A nanobody against a chlamydial naphthoyl-CoA hydrolase

A phenylalanine in a surface loop is the landmark of this site on 1,4-dihydroxy-2-naphthoyl-CoA hydrolase from Chlamydiia. Near it run strands bearing acidic side chains, a lysine and a leucine. The binder is a nanobody of 113 residues. All structures and binding effects described here are computed, and none is measured.

Target sequence: MFLLGIEAMSFIYERIIRVQDTDATGVLYFANQLQISLEAFEEFMRMSGFSLTQMVEQRNFLLPIVHSEADYFLPITIGERVEVALNFTRIGTTSFTYSTELKREGELIGTASIVHVVYCPKRKQSQPIPEKLKSIIYKGEEK

Starting nanobody: DVQLVESGGGLVQPGGSLRLSCAASESIPSTQNMAWYRQGPGEQRELVAVIKSRDKGVYADSVKGRFTISRDNAKNMVYLLMSNLRPEDTAVYYCNRIFHDPWGQGTQVTVSS

Structure prediction before any mutation:
Amino acid sequence: MFLLGIEAMSFIYERIIRVQDTDATGVLYFANQLQISLEAFEEFMRMSGFSLTQMVEQRNFLLPIVHSEADYFLPITIGERVEVALNFTRIGTTSFTYSTELKREGELIGTASIVHVVYCPKRKQSQPIPEKLKSIIYKGEEK
Amino acid sequence: DVQLVESGGGLVQPGGSLRLSCAASESIPSTQNMAWYRQGPGEQRELVAVIKSRDKGVYADSVKGRFTISRDNAKNMVYLLMSNLRPEDTAVYYCNRIFHDPWGQGTQVTVSS
């Protein structure tokens, strides 16, 4: 109701770039673009009611990353705010992909794409995405 | 090296549409990001849209939902379809590879206000 007039929206994670995120020149270190994208995923999961802590403790399944990629369009520096728009761009039987667009005040900074596999440590192989997890991922699916 | 020539600019009324073209002098690797930039009067050049191979384009917030970037690797072409144009879209539009020099002459887009 209070969101009338807003189009279907990606999940947005906001983040201030800190010294620890940068290289010696004060520019975001290339690997940390992936780290910030993973932060967006974890925050999406937390806000959707999925406990990563319980997943690790129960050891029913794990979510290893098996592929990642990033593109870099503009540098971003200490103290600047980045907005990370997250969408799930591919949902397979045993794996899923989310993609992020990183922006500074609406300006494109870069992108990332990360692939997780649902892994059963007991059987030492992949398994189908559990229904609870799948329902959460579909809420973040790119339209 | 690779030369990029922009075309398709012009004068258009608010709400109008325009398609910009970018012709490359030789093939550009499908893994190379291609981009459209624009520069308004007295402004810095800004990144508007980016596309890698045939992947989905990504857009600055100011144009998302109104502009569509595409490429035709067989013809060495990159396009920008602009819809619902606004006076603030008035600029010289350039295509280029990310972080590459030099720039072409660009193509002027003027949205009357």
């Amino acid at each position: 109701m209070f969101l009338l007039g807003i189009e279907a929206m990606s999940f947005i994670y906001e983040r201030i770039i800190r010294v620890q995120d940068t290289d010696a020149t004060g520019v975001l270190y290339f690997a940390n673009q992936l780290q910030i994208s993973l932060e967006a995923f974890e925050e999406f999961m937390r806000m959707s009611g999925f406990s990563l802590t319980q997943m690790v403790e129960q050891r029913n399944f794990l979510l290893p990353i098996v592929h990642s990629e990033a593109d870099y369009f503009l540098p971003i520096t200490i103290g600047e705010r980045v907005e990370v728009a997250l969408n799930f761009t591919r949902i397979g039987t045993t794996s899923f992909t989310y993609s992020t667009e990183l922006k500074r005040e609406g300006e494109l900074i870069g992108t990332a794409s990360i692939v997780h596999v649902v892994y059963c440590p007991k059987r030492k192989q992949s398994q189908p995405i559990p229904e609870k997890l799948k329902s959460i991922i579909y809420k973040g699916e790119e339209k | 090296d690779v030369q990029l020539v922009e075309s398709g600019g012009g004068l258009v009324q608010p709400g109008g549409s325009l398609r910009l073209s970018c012709a490359a002098s030789e093939s550009i690797p499908s893994t190379q990001n291609m981009a459209w930039y624009r520069q308004g009067p007295g402004e810095q050049r800004e990144l508007v849209a980016v596309i890698k191979s045939r992947d989905k384009g990504v857009y600055a917030d100011s144009v998302k939902g109104r502009f569509t970037i595409s490429r035709d690797n067989a013809k060495n072409m990159v396009y920008l379809l602009m819809s619902n144009l606004r006076p603030e879209d008035t600029a010289v539009y350039y295509c280029n590879r990310i972080f590459h020099d030099p720039w072409g002459q660009g193509t002027q887009v003027t949205v009357s206000s």

Residues are numbered sequentially along each chain, without an antibody numbering scheme. The landmark is target F73, and the starting nanobody surrounds it with framework L47, V50 and V58 of CDR2, and I98 and F99 of CDR3. Nanobody K52, K56, D61 and K64 form salt bridges with target D71, E142, K103 and E101, respectively. Each mutant is made from the baseline, the best design up to that point, and is compared with it.

Taken on its own, N33V in CDR1 is predicted to be binding-neutral. The asparagine hydrogen-bonds to target D71, whereas the valine packs against target F73. Elsewhere, nanobody V50 reaches target L108, while K56 and V58 lose their packing on target E142 and F73, respectively. The gains and losses seem to cancel, and the baseline is unchanged.

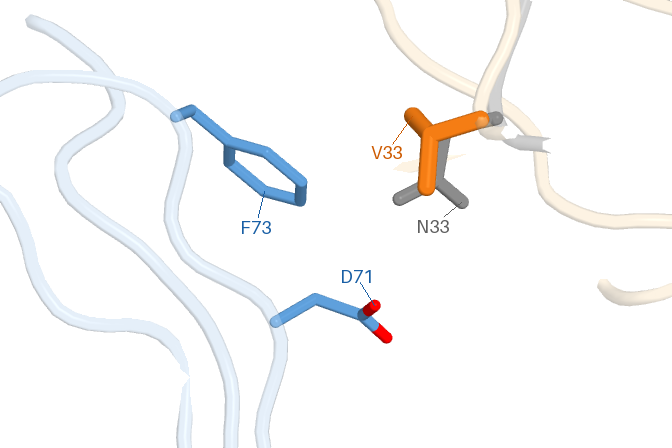
N33V beside target D71 and F73, with the old side chain in gray, the new one in orange and target residues in blue. Dashes in these pictures mark polar contacts in a single prediction; the text goes by what most predictions agree on, which may be fewer bonds.

With Y59F applied in CDR2, predicted binding is maintained. Both residues hydrogen-bond to target K103 through their backbone, so removing the tyrosine hydroxyl leaves that bond intact. The baseline keeps Y59.

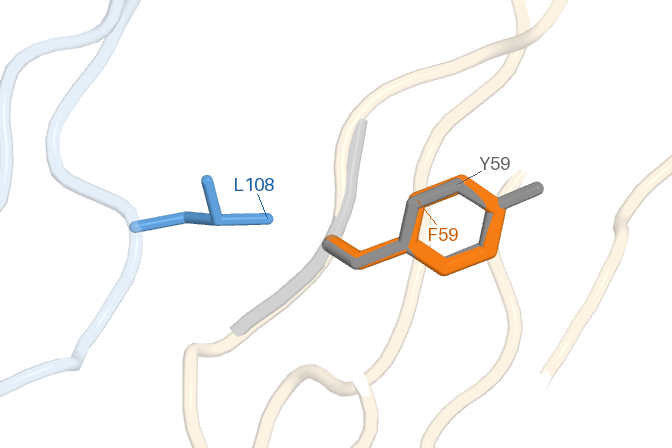
Y59F with target L108.

The F99N mutant, altered in CDR3, is predicted to bind more tightly than the baseline. The phenylalanine packs on target F73, while the asparagine hydrogen-bonds to the backbone of that residue. Nanobody K52 also gains a salt bridge with target E69. Other nonpolar side chains already cover the target's ring, so a small amide that satisfies the loop backbone may be worth more than another aromatic group. F99N enters the baseline.

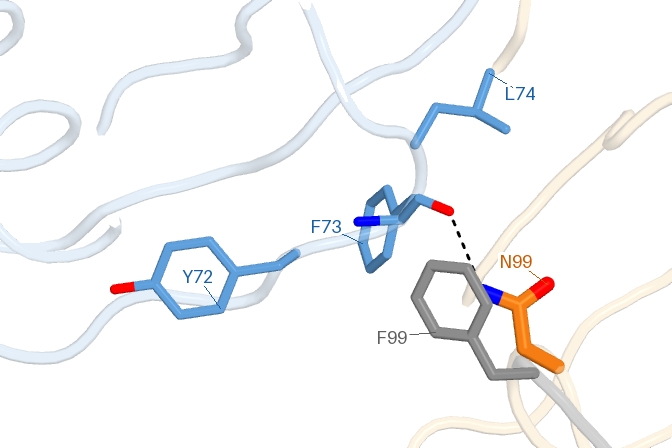
F99N with target Y72, F73 and L74.

On its own, N99E is predicted to disfavor binding strongly. The hydrogen bond from asparagine to the target F73 backbone gives way to a model with no reliable binding arrangement, so new contacts cannot be assigned. Glutamate is longer, cannot donate a hydrogen bond when ionized, and brings negative charge toward a site that already holds target E69 and D71. Any of these could contribute, and N99 stays.

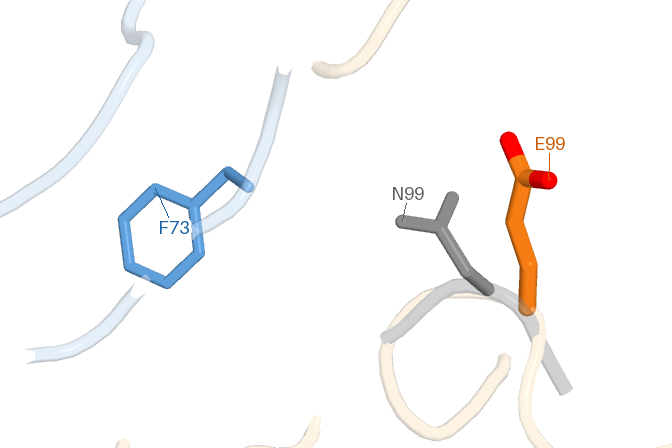
N99E with target F73.

With T31D, K52I, K56I and N99F applied together, predicted binding is greatly reduced. In the baseline, T31 of CDR1 has no steady contact, K52 pairs with target E69 and D71, and K56 pairs with target E142 and hydrogen-bonds to the target K143 backbone. The mutant cannot be placed with confidence. Removing two positive charges and adding a negative one probably suits this acidic surface poorly, but the N99 hydrogen bond is removed too, and the effects cannot be separated. The set is discarded.

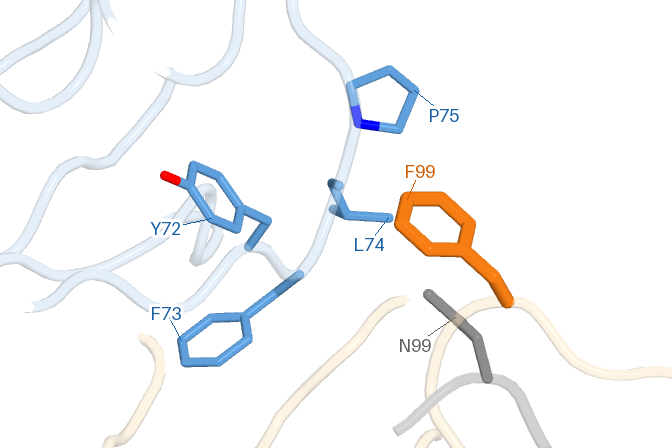
N99F, one of the replacements in this mutant, with target Y72, F73, L74 and P75.

The mutant combining N33Y, V50I, V58R and Y59W is predicted to bind far less tightly than the baseline. Each replacement enlarges a contact residue, including the two valines that lie against target F73, and no dependable model of the complex emerges. Crowding is a plausible cause, although it cannot be traced to one position. None of these replacements is kept.

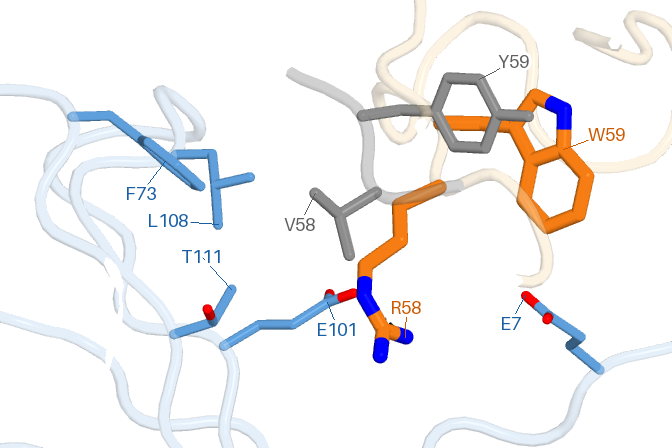
V58R and Y59W with target E7, F73, E101, L108 and T111.

Taken together, N33V, K56R, V58S and Y59F are predicted to favor binding. V33 exchanges the hydrogen bond to target D71 for packing on D71 and F73. R56 keeps the hydrogen bond to the target K143 backbone but loses the lysine's packing and salt bridge with target E142. S58 gives up the valine's contacts with target F73 and T111, still packs on target E101 and L108, and adds a hydrogen bond to E101. F59 preserves the backbone bond to target K103, and nanobody L47 loses a contact with target L108.

A hydroxyl is a natural partner for the E101 carboxylate, and N33V and Y59F were each neutral in the starting design. This suggests a role for position 56 or 58, but neither replacement is isolated and the four may cooperate. All four enter the baseline.

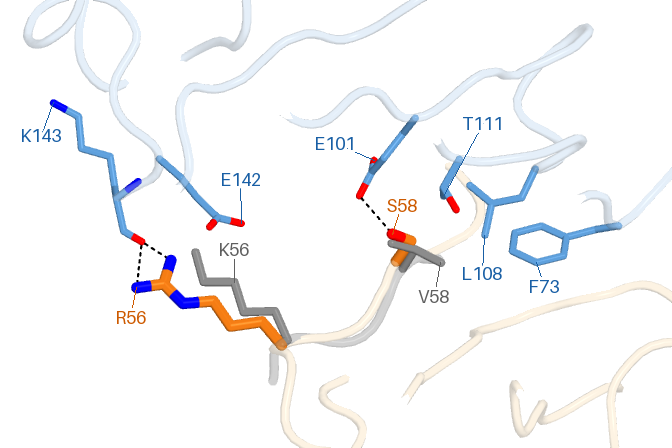
V58S and K56R with target F73, E101, L108, T111, E142 and K143.

With V50F applied in CDR2, predicted binding falls sharply. The valine packs directly on target F73, whereas the phenylalanine mutant finds no convincing position on the target. The space beside the target's ring probably fits a compact side chain and cannot take a second ring. V50 is retained.

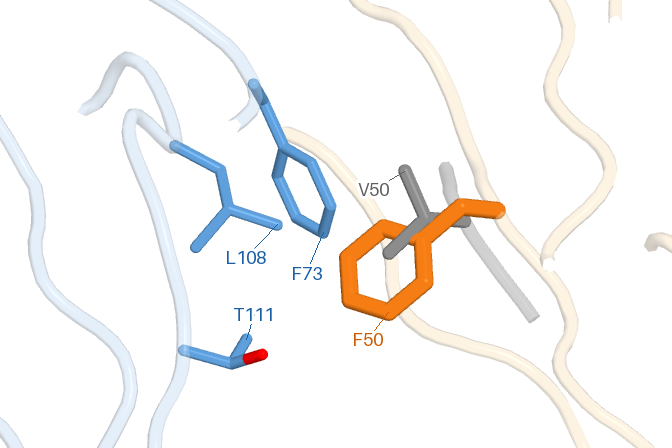
V50F with target F73, L108 and T111.

The mutant carrying K52T, R56K, S58L and N99F is predicted to bind much less tightly than the baseline. T52 only grazes target D71 and F73, where the lysine formed salt bridges with target E69 and D71. K56 pairs with target E142 in place of the bond to the K143 backbone. L58 and F99 both trade hydrogen bonds for wider packing, the first on target F73, E101, L108 and T111, the second on target F73, L74 and P75.

Among the other adjustments, nanobody L47 shifts from target F73 to L74, and nanobody R54 pairs with target E69. The added nonpolar contact apparently fails to repay the lost polar interactions, though no single replacement can be blamed. The baseline stands.

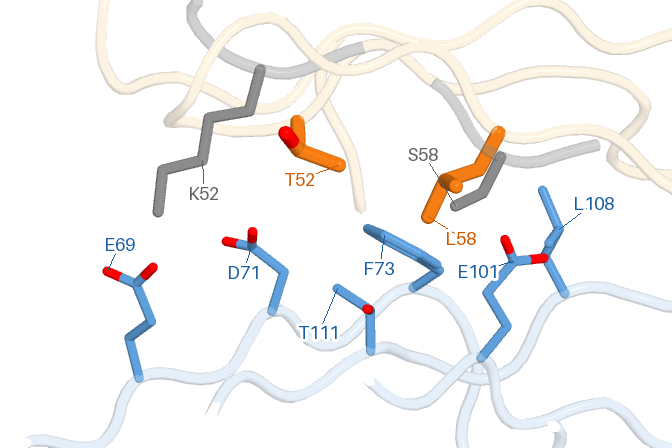
S58L and K52T with target E69, D71, F73, E101, L108 and T111.

By itself, I98V in CDR3 appears binding-neutral in the model. Valine packs on target F73 just as isoleucine does, so the extra carbon seems to matter little. The baseline keeps I98.

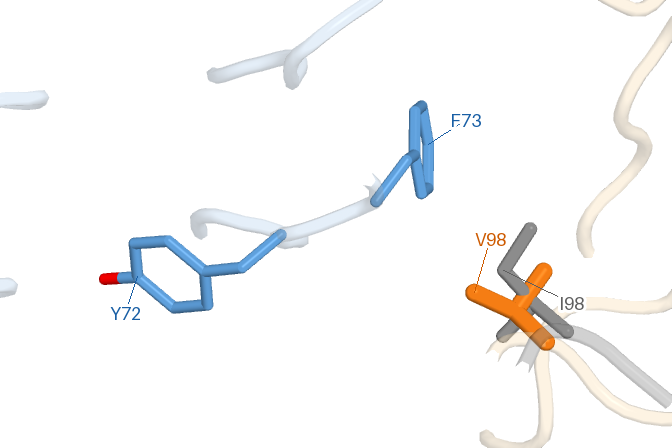
I98V with target Y72 and F73.

With S58F applied, predicted binding is reduced. The ring packs on target E101, L108 and T111 but cannot reproduce the serine's hydrogen bond to E101. Nanobody R56 also rearranges, leaving the target K143 backbone for a hydrogen bond to target S99 and a salt bridge with target E142. A small hydroxyl seems a better neighbor for the E101 carboxylate than a bulky hydrophobe, and S58 stays.

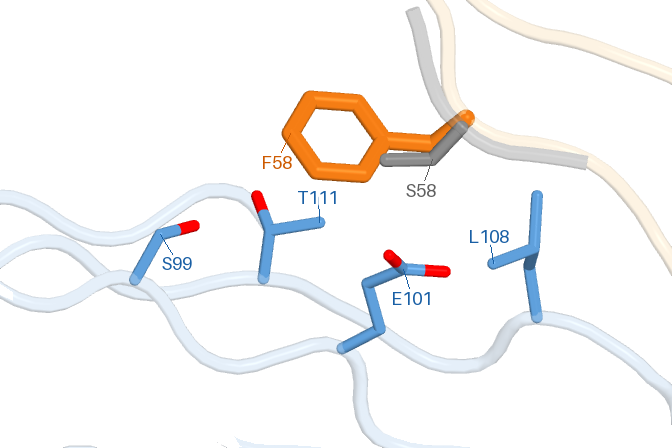
S58F with target S99, E101, L108 and T111.

The F59G mutant is predicted to bind far less tightly than the baseline. Its backbone hydrogen bond to target K103 persists, so the contacts do not explain the loss. Glycine may make this stretch of CDR2 too flexible or remove support within the nanobody. It is not carried forward.

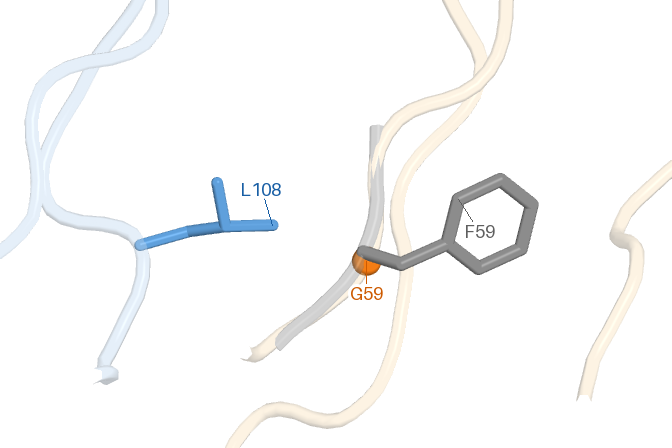
F59G with target L108.

Taken alone, N99F is predicted to disfavor binding. The restored ring packs on target Y72 and F73, at the cost of the hydrogen bond to the F73 backbone. The preference for asparagine thus holds in two backgrounds, which supports the inference that this position is better used for hydrogen bonding than for packing. N99 remains.

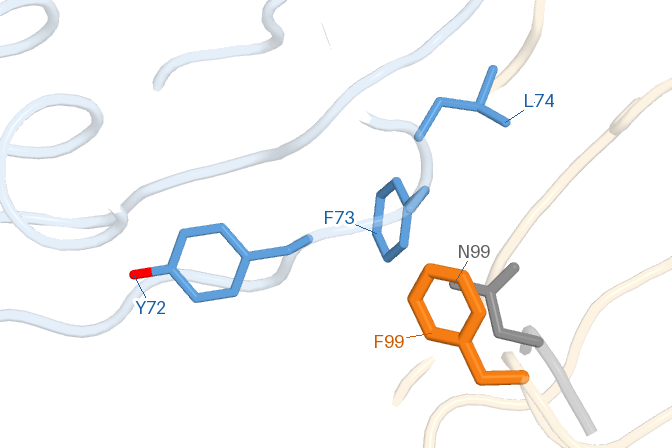
N99F with target Y72, F73 and L74.

With F59T applied, binding is expected to be maintained. The backbone bond to target K103 survives, and nanobody R56 gains a salt bridge with target E142 while nanobody K64 loses its own with target E101. Position 59 evidently needs no ring. Since threonine serves where glycine does not, a side chain that restrains the backbone may be enough. The baseline keeps F59.

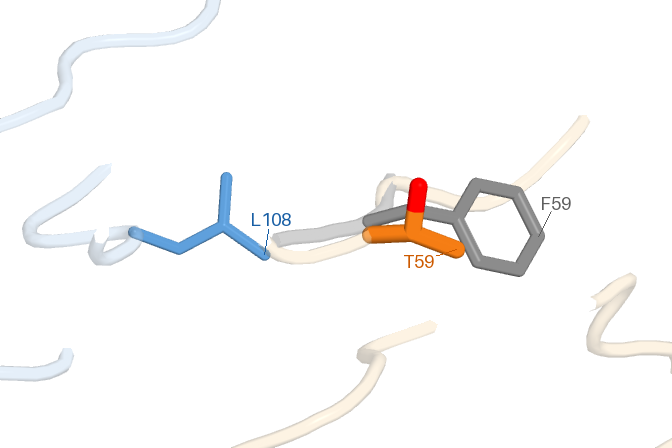
F59T with target L108.

The F59Y mutant is predicted to bind about as tightly as the baseline. The backbone bond to target K103 is again unchanged, and nanobody R56 swaps its hydrogen bond to the target K143 backbone for a salt bridge with target E142. As in the starting design, the hydroxyl makes little difference, and F59 stays.

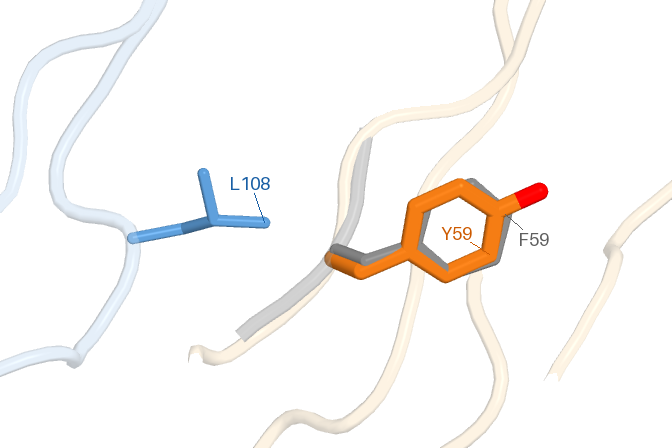
F59Y with target L108.

On its own, S53R in CDR2 is predicted to favor binding. The serine has no steady contact with the target, but the longer, positively charged arginine reaches target E69 and forms a salt bridge. Nanobody K52 already engages E69 and D71, so the gain probably comes from supplying this acidic pair with a second cation at no cost in existing contacts. S53R enters the baseline.

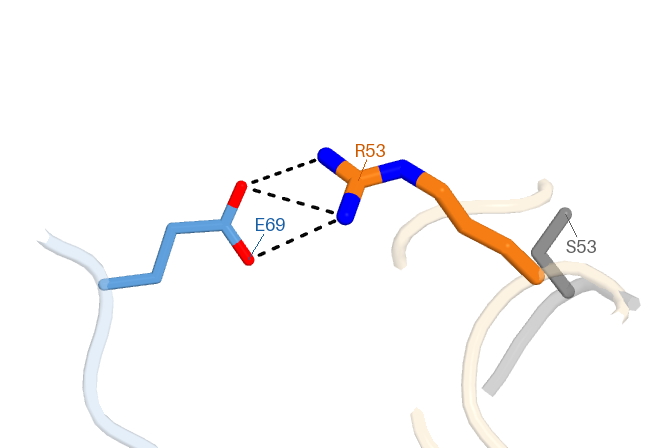
S53R with target E69.

With R56F, G57S, F59L and I98Y applied together, predicted binding is greatly reduced. In the baseline, R56 lies against target E142 and K143, G57 only brushes target E101, F59 bonds to target K103 through its backbone, and I98 packs on target F73. The mutant yields no trustworthy complex. A lost positive charge, altered backbone freedom in CDR2 and extra bulk beside F73 are all possible causes, and the set is discarded.

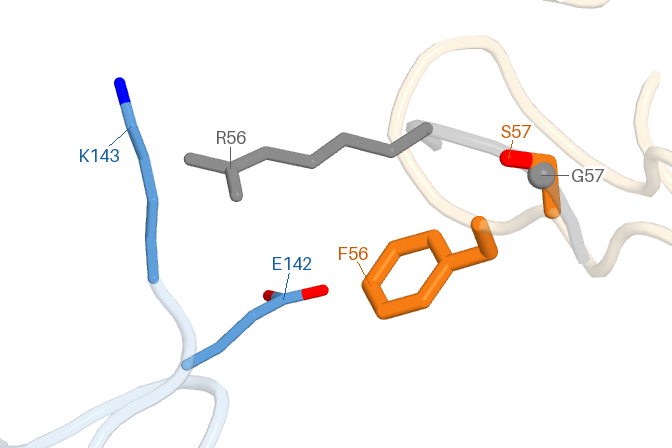
R56F and G57S with target E142 and K143, the mutant being laid onto the pose of the earlier design.

The best design overall carries N33V, S53R, K56R, V58S, Y59F and F99N. It is predicted to bind far better than the starting nanobody, with moderate confidence in the modelled interface.

Final nanobody: DVQLVESGGGLVQPGGSLRLSCAASESIPSTQVMAWYRQGPGEQRELVAVIKRRDRGSFADSVKGRFTISRDNAKNMVYLLMSNLRPEDTAVYYCNRINHDPWGQGTQVTVSS

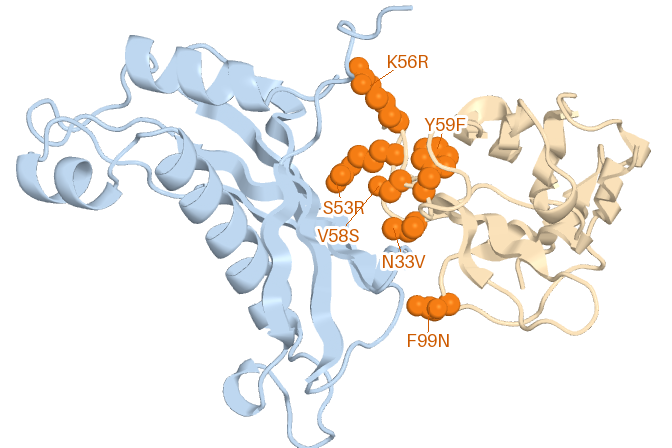
The whole final complex, with the target in pale blue, the nanobody in pale orange and the side chains that differ from the start as orange spheres.

The predictions favor a binder that encloses target F73 with aliphatic side chains, here V33, L47, V50 and I98, and meets the surrounding polar groups with specific partners. Nanobody position 99 does best with asparagine, which in the final model hydrogen-bonds to the backbone of target Y72 and F73. Positive side chains at 52 and 53 complement target E69 and D71, and serine at 58 suits target E101. Arginine at 56 lies along target E142 and K143, although its separate contribution is unknown. Position 59 binds target K103 through its backbone and accepts phenylalanine, tyrosine or threonine. Framework D61 and K64, never varied, add salt bridges with target K103 and E101.

The predictions disfavor phenylalanine at nanobody positions 50, 58 and 99, glutamate at 99 and glycine at 59. Combinations that strip positive charge from CDR2 or enlarge several contact residues at once also fare poorly. On this surface, a well-placed hydrogen bond or salt bridge is generally predicted to be worth more than added hydrophobic bulk.